The site on this archaeal AsnC family protein posed a problem of mixed chemistry. An exposed β-strand edge offered backbone hydrogen bonds, while the sheet and helix on either side presented hydrophobic side chains interspersed with polar and acidic ones. A binder had to pair with the strand and fit both flanking surfaces.

Target sequence: MVYAYVLITVSIGKIKEVIEAVKKIDGVIEADVITGPYDAIAKIKANDLGELTKTVIQQIHYIEGVIDTTTAIVISV

Starting minibinder, 89 residues: SPASRRLRIAILVMKEELSPEEIAEVVAAAPIEIVSAGKSYSIKMEFPDDIDEDEIWDRAIAYLEKQKEKASPEEREAIQKAIDFFKKQ

The predicted pose of the binder on its target:
């Protein structure tokens, strides 16, 4: 079981559509609009790293309005 | 078409709960380096979207071992936990 935050850069005028599409993806726990260097953040739970990377590459990257992503894999200490 | 041709991976070592904006700032730090926000650390890597999944984690482990050589004692502990995490996956 792995957790990650996907930081998302979004095209102007697409933030609502992107957030709604991201929320529908299996494993997405939360998705929010943020300020700062990224436009949105999604918290994701996946069974393993392979499933996590498939979610990013095969689903999030294909959402219209997503410009770029960074996937921050959470390691708790 | 895909929004990006690259898979950007950060490793976020969290010792405490962070707000969404705090997470974004820790991850955004550039170039790729260990970033300390209180007791949390982020290390970034970038891969082509077509990279083999097994190769991603081997490269991540190799990179983390190299960063551990340069790190402070506190940073080494966080880096070693990340290495151990990837080796168990």
């Amino acid at each position: 079981m792995v957790y990650a935050y996907v930081l998302i850069t979004v095209s102007i005028g697409k933030i609502k559509e992107v957030i709604e599409a991201v929320k529908k993806i299996d494993g997405v726990i939360e998705a929010d609009v943020i300020t700062g260097p990224y436009d949105a953040i999604a918290k994701i739970k996946a069974n393993d790293l392979g499933e996590l990377t498939k979610t990013v590459i095969q689903q999030i990257h294909y959402i219209e309005g997503v410009i770029d992503t960074t996937t921050a894999i959470v390691i708790s200490v | 078409s895909p929004a990006s041709r690259r898979l950007r991976i950060a490793i976020l070592v969290m010792k405490e709960e962070l707000s969404p904006e705090e997470i974004a700032e820790v991850v955004a730090a550039a170039p790729i380096e260990i970033v300390s926000a209180g007791k949390s650390y982020s290390i970034k890597m970038e891969f082509p979207d077509d990279i083999d999944e097994d190769e991603i984690w081997d490269r991540a482990i190799a990179y983390l071992e190299k960063q551990k050589e340069k790190a402070s004692p506190e940073e080494r502990e966080a880096i070693q936990k990340a290495i151990d995490f990837f080796k168990k996956q």

In the starting model, the binder's first strand paired with target Thr71, Ile73, Ile75 and Val77. Its first helix lay across the target's sheet, and its second and third helices gathered around target Leu49 and Ile73. All structures and outcomes described here were computed, and no affinity was measured. Each mutant was built on the current lead, initially the starting design, and compared with it.

## Mutant 1

Pro20Lys/Ala29Lys/Ile32Glu scored above the starting design and became the current lead. In the binder's first helix, Pro20 had rested against target Ile41. Lysine kept that contact and added salt bridges to target Glu30 and Asp32. Binder positions 29 and 32 made no stable target contact, so Lys20 was the likeliest contributor, although it was not tested alone.

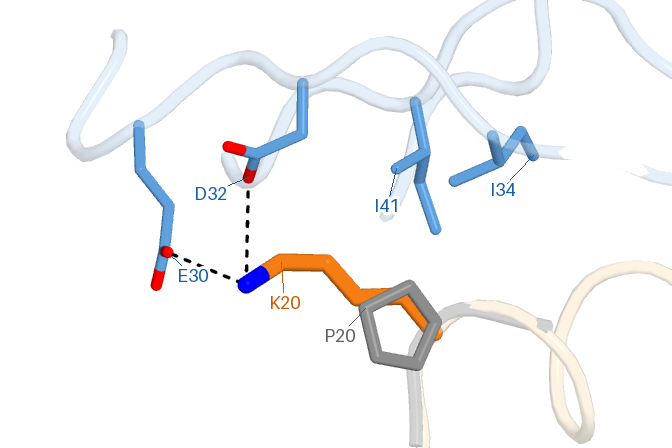
Pro20Lys near target Glu30, Asp32 and Ile41, with the old side chain gray, the new one orange and target residues blue. Here and below, any dashes link polar atoms that lie close in one sampled model; a bond that most other predictions lack is treated as absent in the text.

## Mutant 2

Leu12Phe/Lys20Arg/Glu25Ala was predicted to be very harmful and was dropped. Binder Arg20 paired with target Asp32 but missed Glu30, and Ala25 gave up the glutamate's contact with target Pro37. On the binder's strand, Phe12 retained the backbone hydrogen bonds. These modest changes did not fully explain so large a decline.

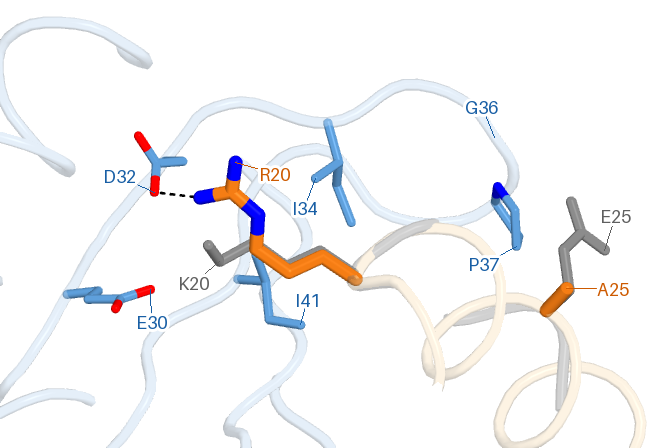
Lys20Arg/Glu25Ala near target Glu30, Asp32 and Pro37.

## Mutant 3

Val13Met/Ile23Tyr/Ala24Tyr scored far below the current lead, and no reliable complex could be modelled. Binder Val13 had contacted target Val77, Ile23 had met target Tyr5, and Ala24 had grazed target Leu7, Ile34, Pro37 and Tyr38. Two tyrosines may have been too bulky for this closely apposed helix face.

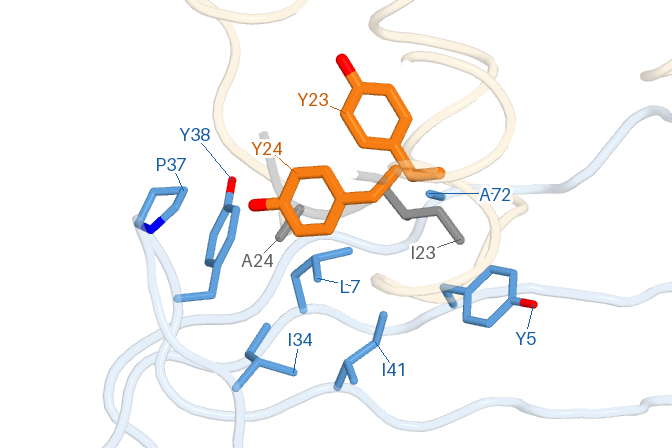
Ile23Tyr/Ala24Tyr laid onto the earlier pose, near target Tyr5, Leu7, Ile34 and Tyr38.

## Mutant 4

Lys81Asn/Ala82Gln was expected to reduce affinity and was not kept. In the binder's third helix, the shorter Asn81 lost the lysine's contact with target Val77, while Gln82 pressed more closely on target Ile75. Binder Phe85 and Phe86 lost contacts with target Ile73 and Leu49, respectively, suggesting that the helix's hydrophobic packing had been disturbed.

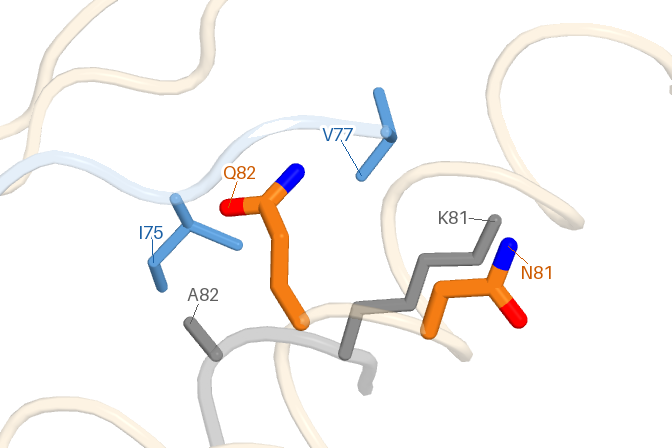
Lys81Asn/Ala82Gln beside target Ile75 and Val77.

## Mutant 5

Asp49Glu/Glu53Asp was predicted to be harmless but no improvement, so the current lead stood. Both mutations preserved charge. Binder loop residue 49 still touched target Ile57, and Asp53 in the second helix settled against target Gly50. Elsewhere, binder Ile56 gained a contact with target Leu49 as the binder's C-terminal end lost some packing.

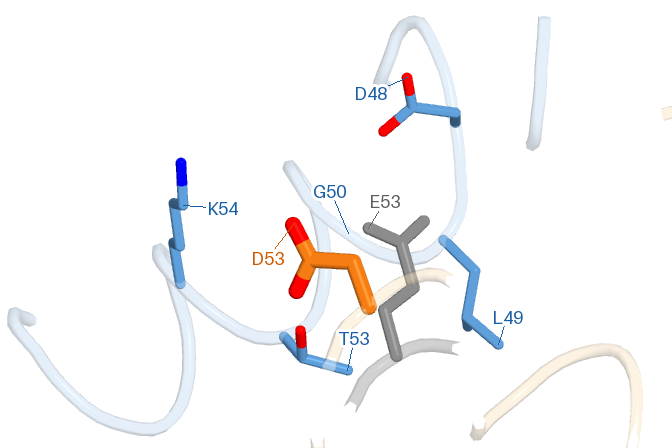
Glu53Asp near target Leu49, Gly50 and Thr53.

## Mutant 6

Arg8Met/Ala10Arg/Asp49Leu was a poorer predicted binder. On the binder's strand, Met8 lost the arginine's salt bridge to target Asp68 and its hydrogen bond to the target Thr69 backbone. Arg10 added contact with target Thr70, and Leu49 stayed against target Ile57. Strand pairing survived, and no single mutation could be blamed.

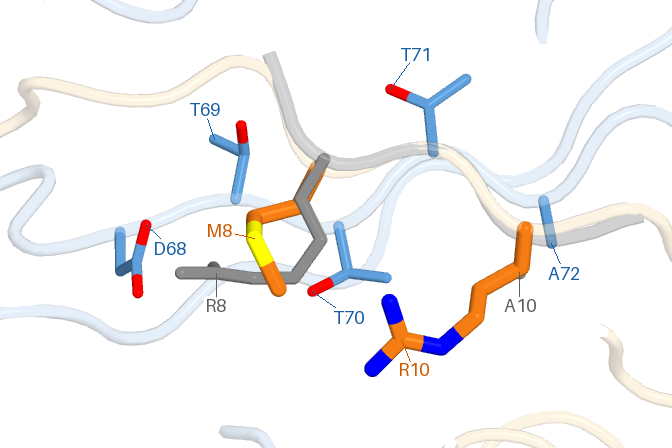
Arg8Met/Ala10Arg opposite target Asp68 through Ala72.

## Mutant 7

Glu21Trp/Asp49Glu/Phe85Glu was expected to hurt. Binder Phe85 had spanned target Val2, Ile73 and Ile75, whereas glutamate touched only Ile75. Placing a charge on this hydrophobic patch was a plausible cause. Binder residue 49 also lost target Ile57, while Trp21 made closer contact with target Ile34.

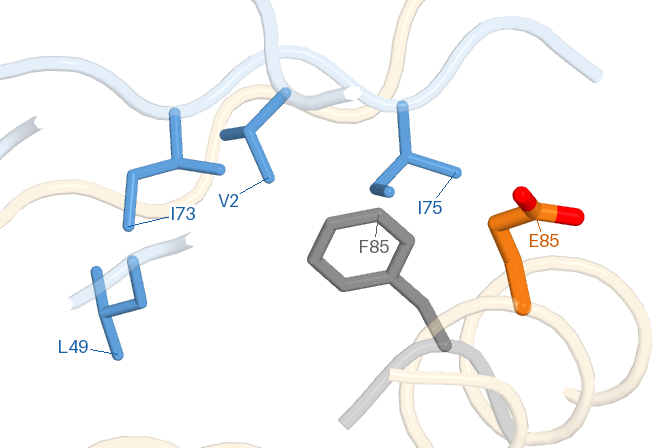
Phe85Glu among target Val2, Leu49, Ile73 and Ile75.

## Mutant 8

Arg8Leu/Lys20Asn scored about level with the current lead and was not adopted. The salt bridges to target Asp68, Glu30 and Asp32 all disappeared. Binder Leu8 still lay against target Thr70 and paired with the Thr71 backbone, while binder Asn20 touched target Ile41. Those salt bridges therefore appeared dispensable, a caution against explaining earlier outcomes by charge pairing alone.

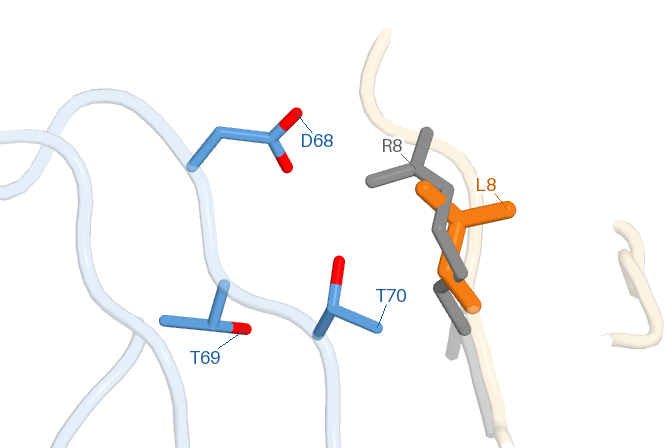
Arg8Leu beside target Asp68, Thr69 and Thr70.

## Mutant 9

Arg5Pro/Lys20His/Val27Tyr scored below the current lead. Binder His20 replaced the salt bridges with a hydrogen bond to target Glu30, and Pro5 only brushed target Ile57 and His61. Binder Tyr27 kept target Leu7 but exchanged Thr70 for Tyr38 and Ala72. Neighbouring binder Ala28 lost target Tyr38, hinting that the larger ring had shifted the helix.

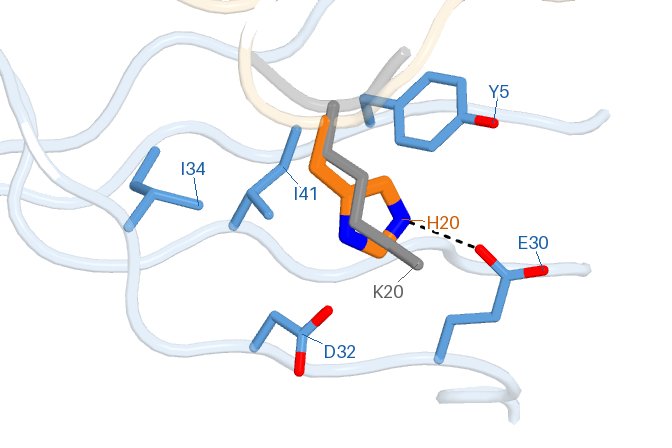
Lys20His near target Glu30, Asp32 and Ile41.

## Mutant 10

Leu7Tyr/Ile23Trp/Ala82Phe was a much poorer predicted binder. Binder Tyr7 exchanged target Thr53 for Val56, Trp23 extended to target Val74, and Phe82 only skimmed target Ile75. Meanwhile, binder Met14 lost both its packing against target Val74 and its backbone hydrogen bond to target Ile75. The added bulk may have pried open that end of the paired strands.

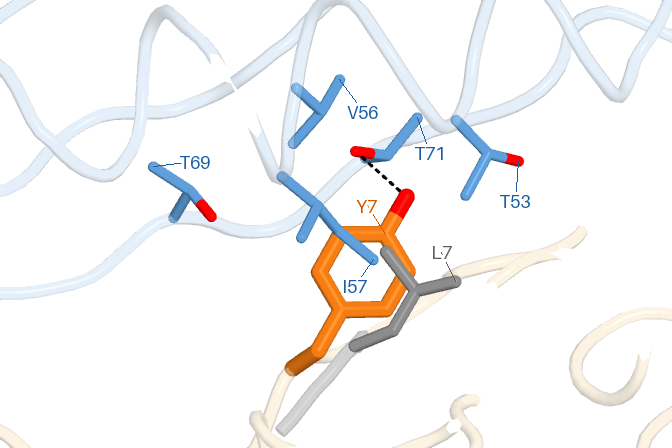
Leu7Tyr near target Thr53, Val56 and Ile57.

## Mutant 11

Lys20Leu/Ala28Ser/Gln67Arg was expected to reduce affinity sharply, and the binder could not be placed with confidence. Leucine would put a nonpolar group beside target Glu30 and Asp32, while serine would add a hydroxyl where alanine had met target Pro37 and Tyr38. Either mismatch could have contributed. Binder Gln67 had been outside the interface.

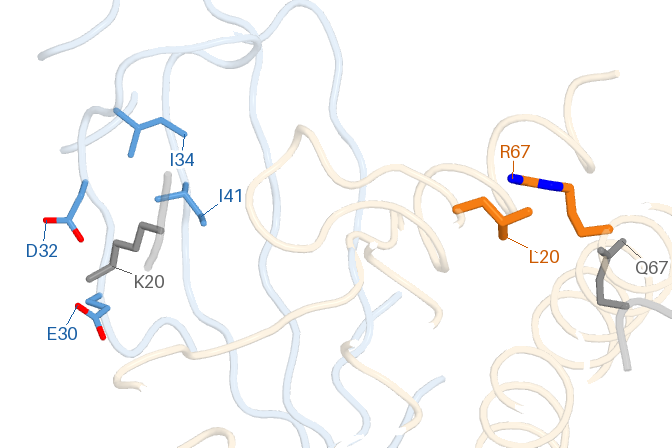
Lys20Leu/Gln67Arg laid onto the earlier pose, with target Glu30, Asp32, Ile34 and Ile41.

## Mutant 12

Leu12Trp/Glu53Thr was predicted to be strongly harmful. Binder Trp12 kept its backbone hydrogen bonds and gained contacts with target Tyr5 and Val74, while binder residue 53 remained at the margin of the interface. The contacts did not explain the result, although a large ring on the pairing strand may have introduced strain.

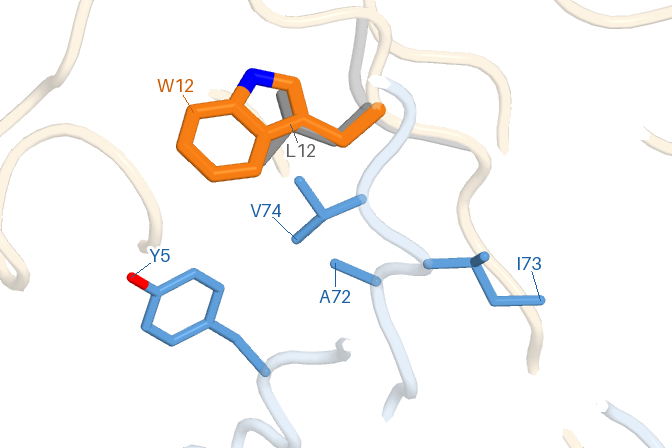
Leu12Trp beside target Tyr5, Ala72, Ile73 and Val74.

## Mutant 13

Asp49Glu/Tyr63His/Gln67Glu was expected to enhance affinity and became the current lead. The longer binder Glu49 kept target Ile57 and reached a hydrogen bond with target His61. Positions 63 and 67, in the binder's second helix, did not engage the target. Because Asp49Glu had also appeared in mutants 5 and 7 without this bond or an improvement, any benefit probably depended on context.

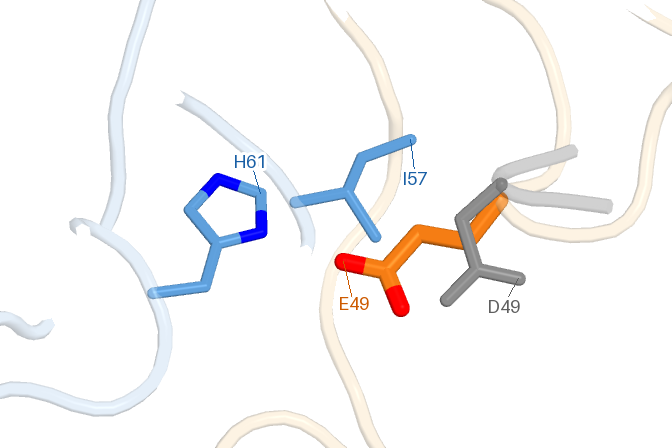
Asp49Glu beside target Ile57 and His61.

## Mutant 14

Glu32Tyr/Ala37Gly/Glu49Asp scored below the new lead. Returning to aspartate removed the hydrogen bond to target His61, consistent with a use for glutamate's extra reach. However, binder Val27 also lost target Thr70, and the mutations at binder loop positions 32 and 37, though outside the interface, could have acted indirectly.

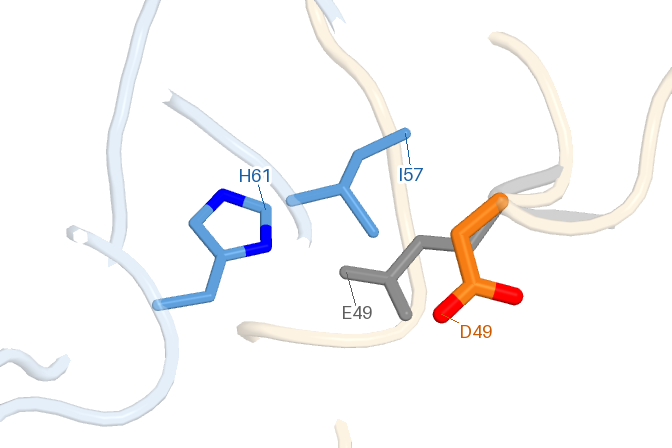
Glu49Asp beside target Ile57 and His61.

## Mutant 15

Ser36Asp/Arg59Lys was predicted to be helpful and was carried forward. Neither binder position, one in a loop and one in the second helix, held a target contact before or after. Elsewhere, binder Lys20 gained target Tyr5, and binder Glu53 met target Thr53 and hydrogen-bonded to target Gln58. Binder Ile9, Met14 and Glu49 gave up contacts with target Ile73, Val77 and Ile57, respectively. The benefit was presumably indirect.

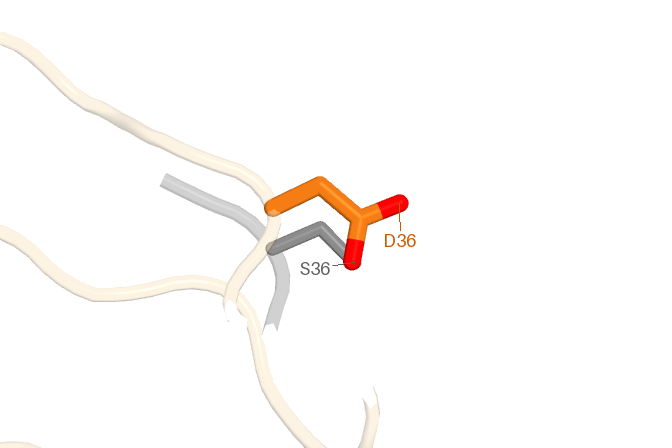
Ser36Asp, with no target residue close enough to be drawn.

## Mutant 16

Ser1His/Pro2Trp/Glu53Val was a poorer predicted binder than the current lead. Valine lay against target Thr53 and Ile57 but could not reproduce the glutamate's hydrogen bond to target Gln58. That loss may have mattered, although it was not separated from the N-terminal mutations, neither of which formed a lasting target contact.

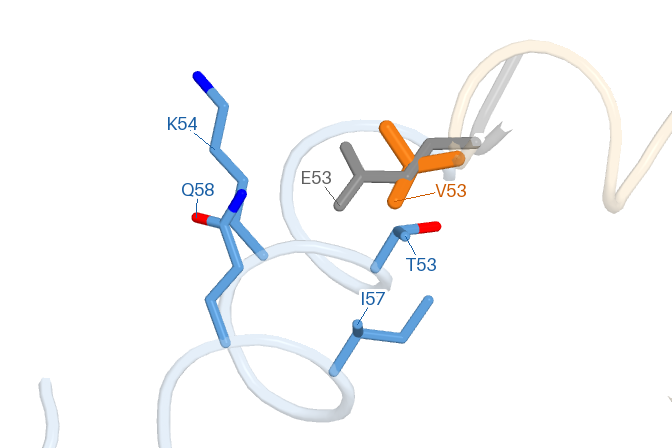
Glu53Val near target Thr53, Ile57 and Gln58.

## Mutant 17

Ala60Val/Glu69Lys was expected to be neutral, and the current lead was retained. Both positions lay in the binder's second helix and remained out of contact with the target. Binder Trp57 picked up a contact with target Leu52, to no evident benefit.

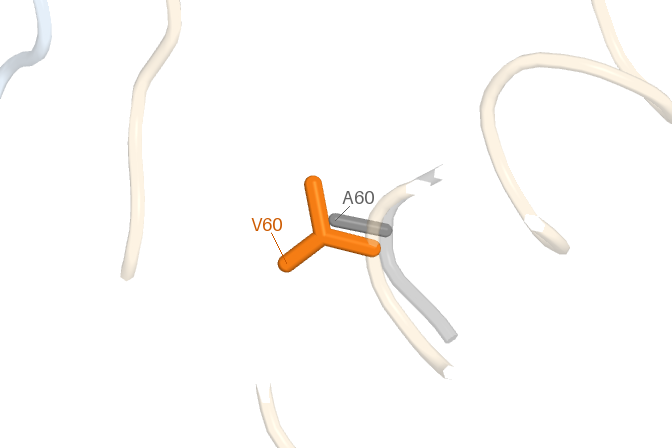
Ala60Val, with no target residue near enough to be shown.

## Mutant 18

Ala10Val/Leu12Phe was expected to hurt and was set aside. Both binder strand residues kept their backbone hydrogen bonds, but contact with target Ala72 passed from position 10 to Phe12, and binder Lys20 lost target Tyr5. Every mutant with an aromatic residue at position 12 had scored lower, suggesting limited room there, though each carried other mutations.

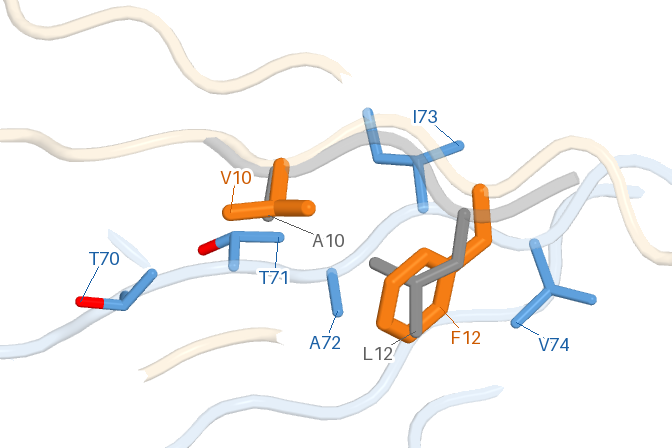
Ala10Val/Leu12Phe opposite target Thr70 through Val74.

## Mutant 19

Pro2Ala/Lys20Glu/Ala28Leu scored far below the current lead and yielded no dependable binding geometry. Binder Glu20 would face target Glu30 and Asp32, where repulsion was likely, and Leu28 might have crowded target Pro37 and Tyr38. Binder Pro2 had made only glancing contact with target Ile67.

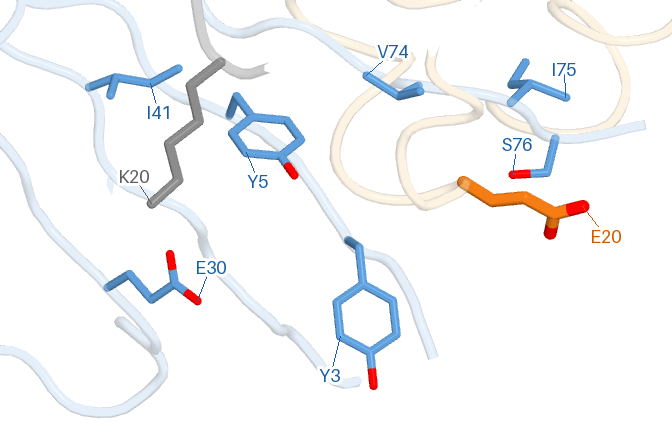
Lys20Glu laid onto the earlier pose, near target Tyr5, Glu30 and Ile41.

## The resulting design

Mutant 15 was the best design overall. It carried Pro20Lys/Ala29Lys/Ile32Glu/Ser36Asp/Asp49Glu/Arg59Lys/Tyr63His/Gln67Glu, scored far above the starting design and had a confidently predicted interface.

Final sequence: SPASRRLRIAILVMKEELSKEEIAEVVAKAPEEIVDAGKSYSIKMEFPEDIDEDEIWDKAIAHLEKEKEKASPEEREAIQKAIDFFKKQ

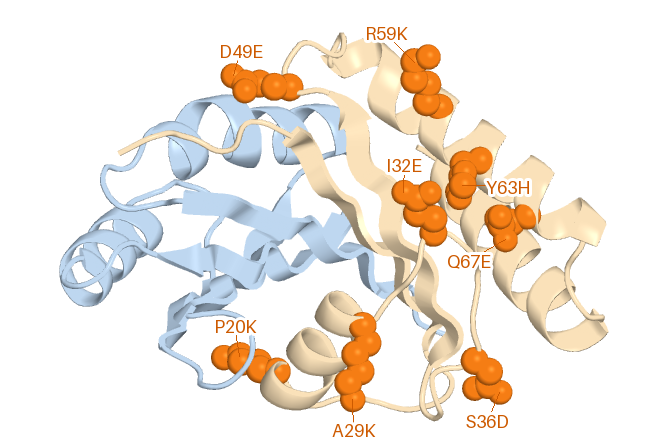
The final complex, with the target pale blue, the binder pale orange and side chains that differ from the start as orange spheres.

The predictions favored a binder strand paired through positions 8, 10, 12 and 14 with target Thr71, Ile73 and Ile75. Alanine at 10 and leucine at 12 fared better than larger replacements, while position 8 tolerated leucine in place of arginine. On one flank, compact binder residues Ile23, Ala24, Val27 and Ala28 suited the target's sheet and adjoining loop. Binder position 20 favored lysine beside target Glu30 and Asp32, though neutral, polar asparagine was tolerated.

On the other flank, the favored designs covered the hydrophobic patch of target Val2, Leu49, Ile73 and Ile75 with binder Trp57, Phe85 and Phe86. Binder Leu7 met target Ile57, and Lys81 reached target Val77. Glutamates at binder positions 49 and 53 could hydrogen-bond to the target's helix, although only the Glu53 bond appeared in the final model.

Because mutations were always combined, these preferences remained inferences. The predictions argued against aromatic bulk on the pairing strand or the contacting face of the first helix, an acidic or purely hydrophobic residue at binder position 20, and a charge in place of binder Phe85.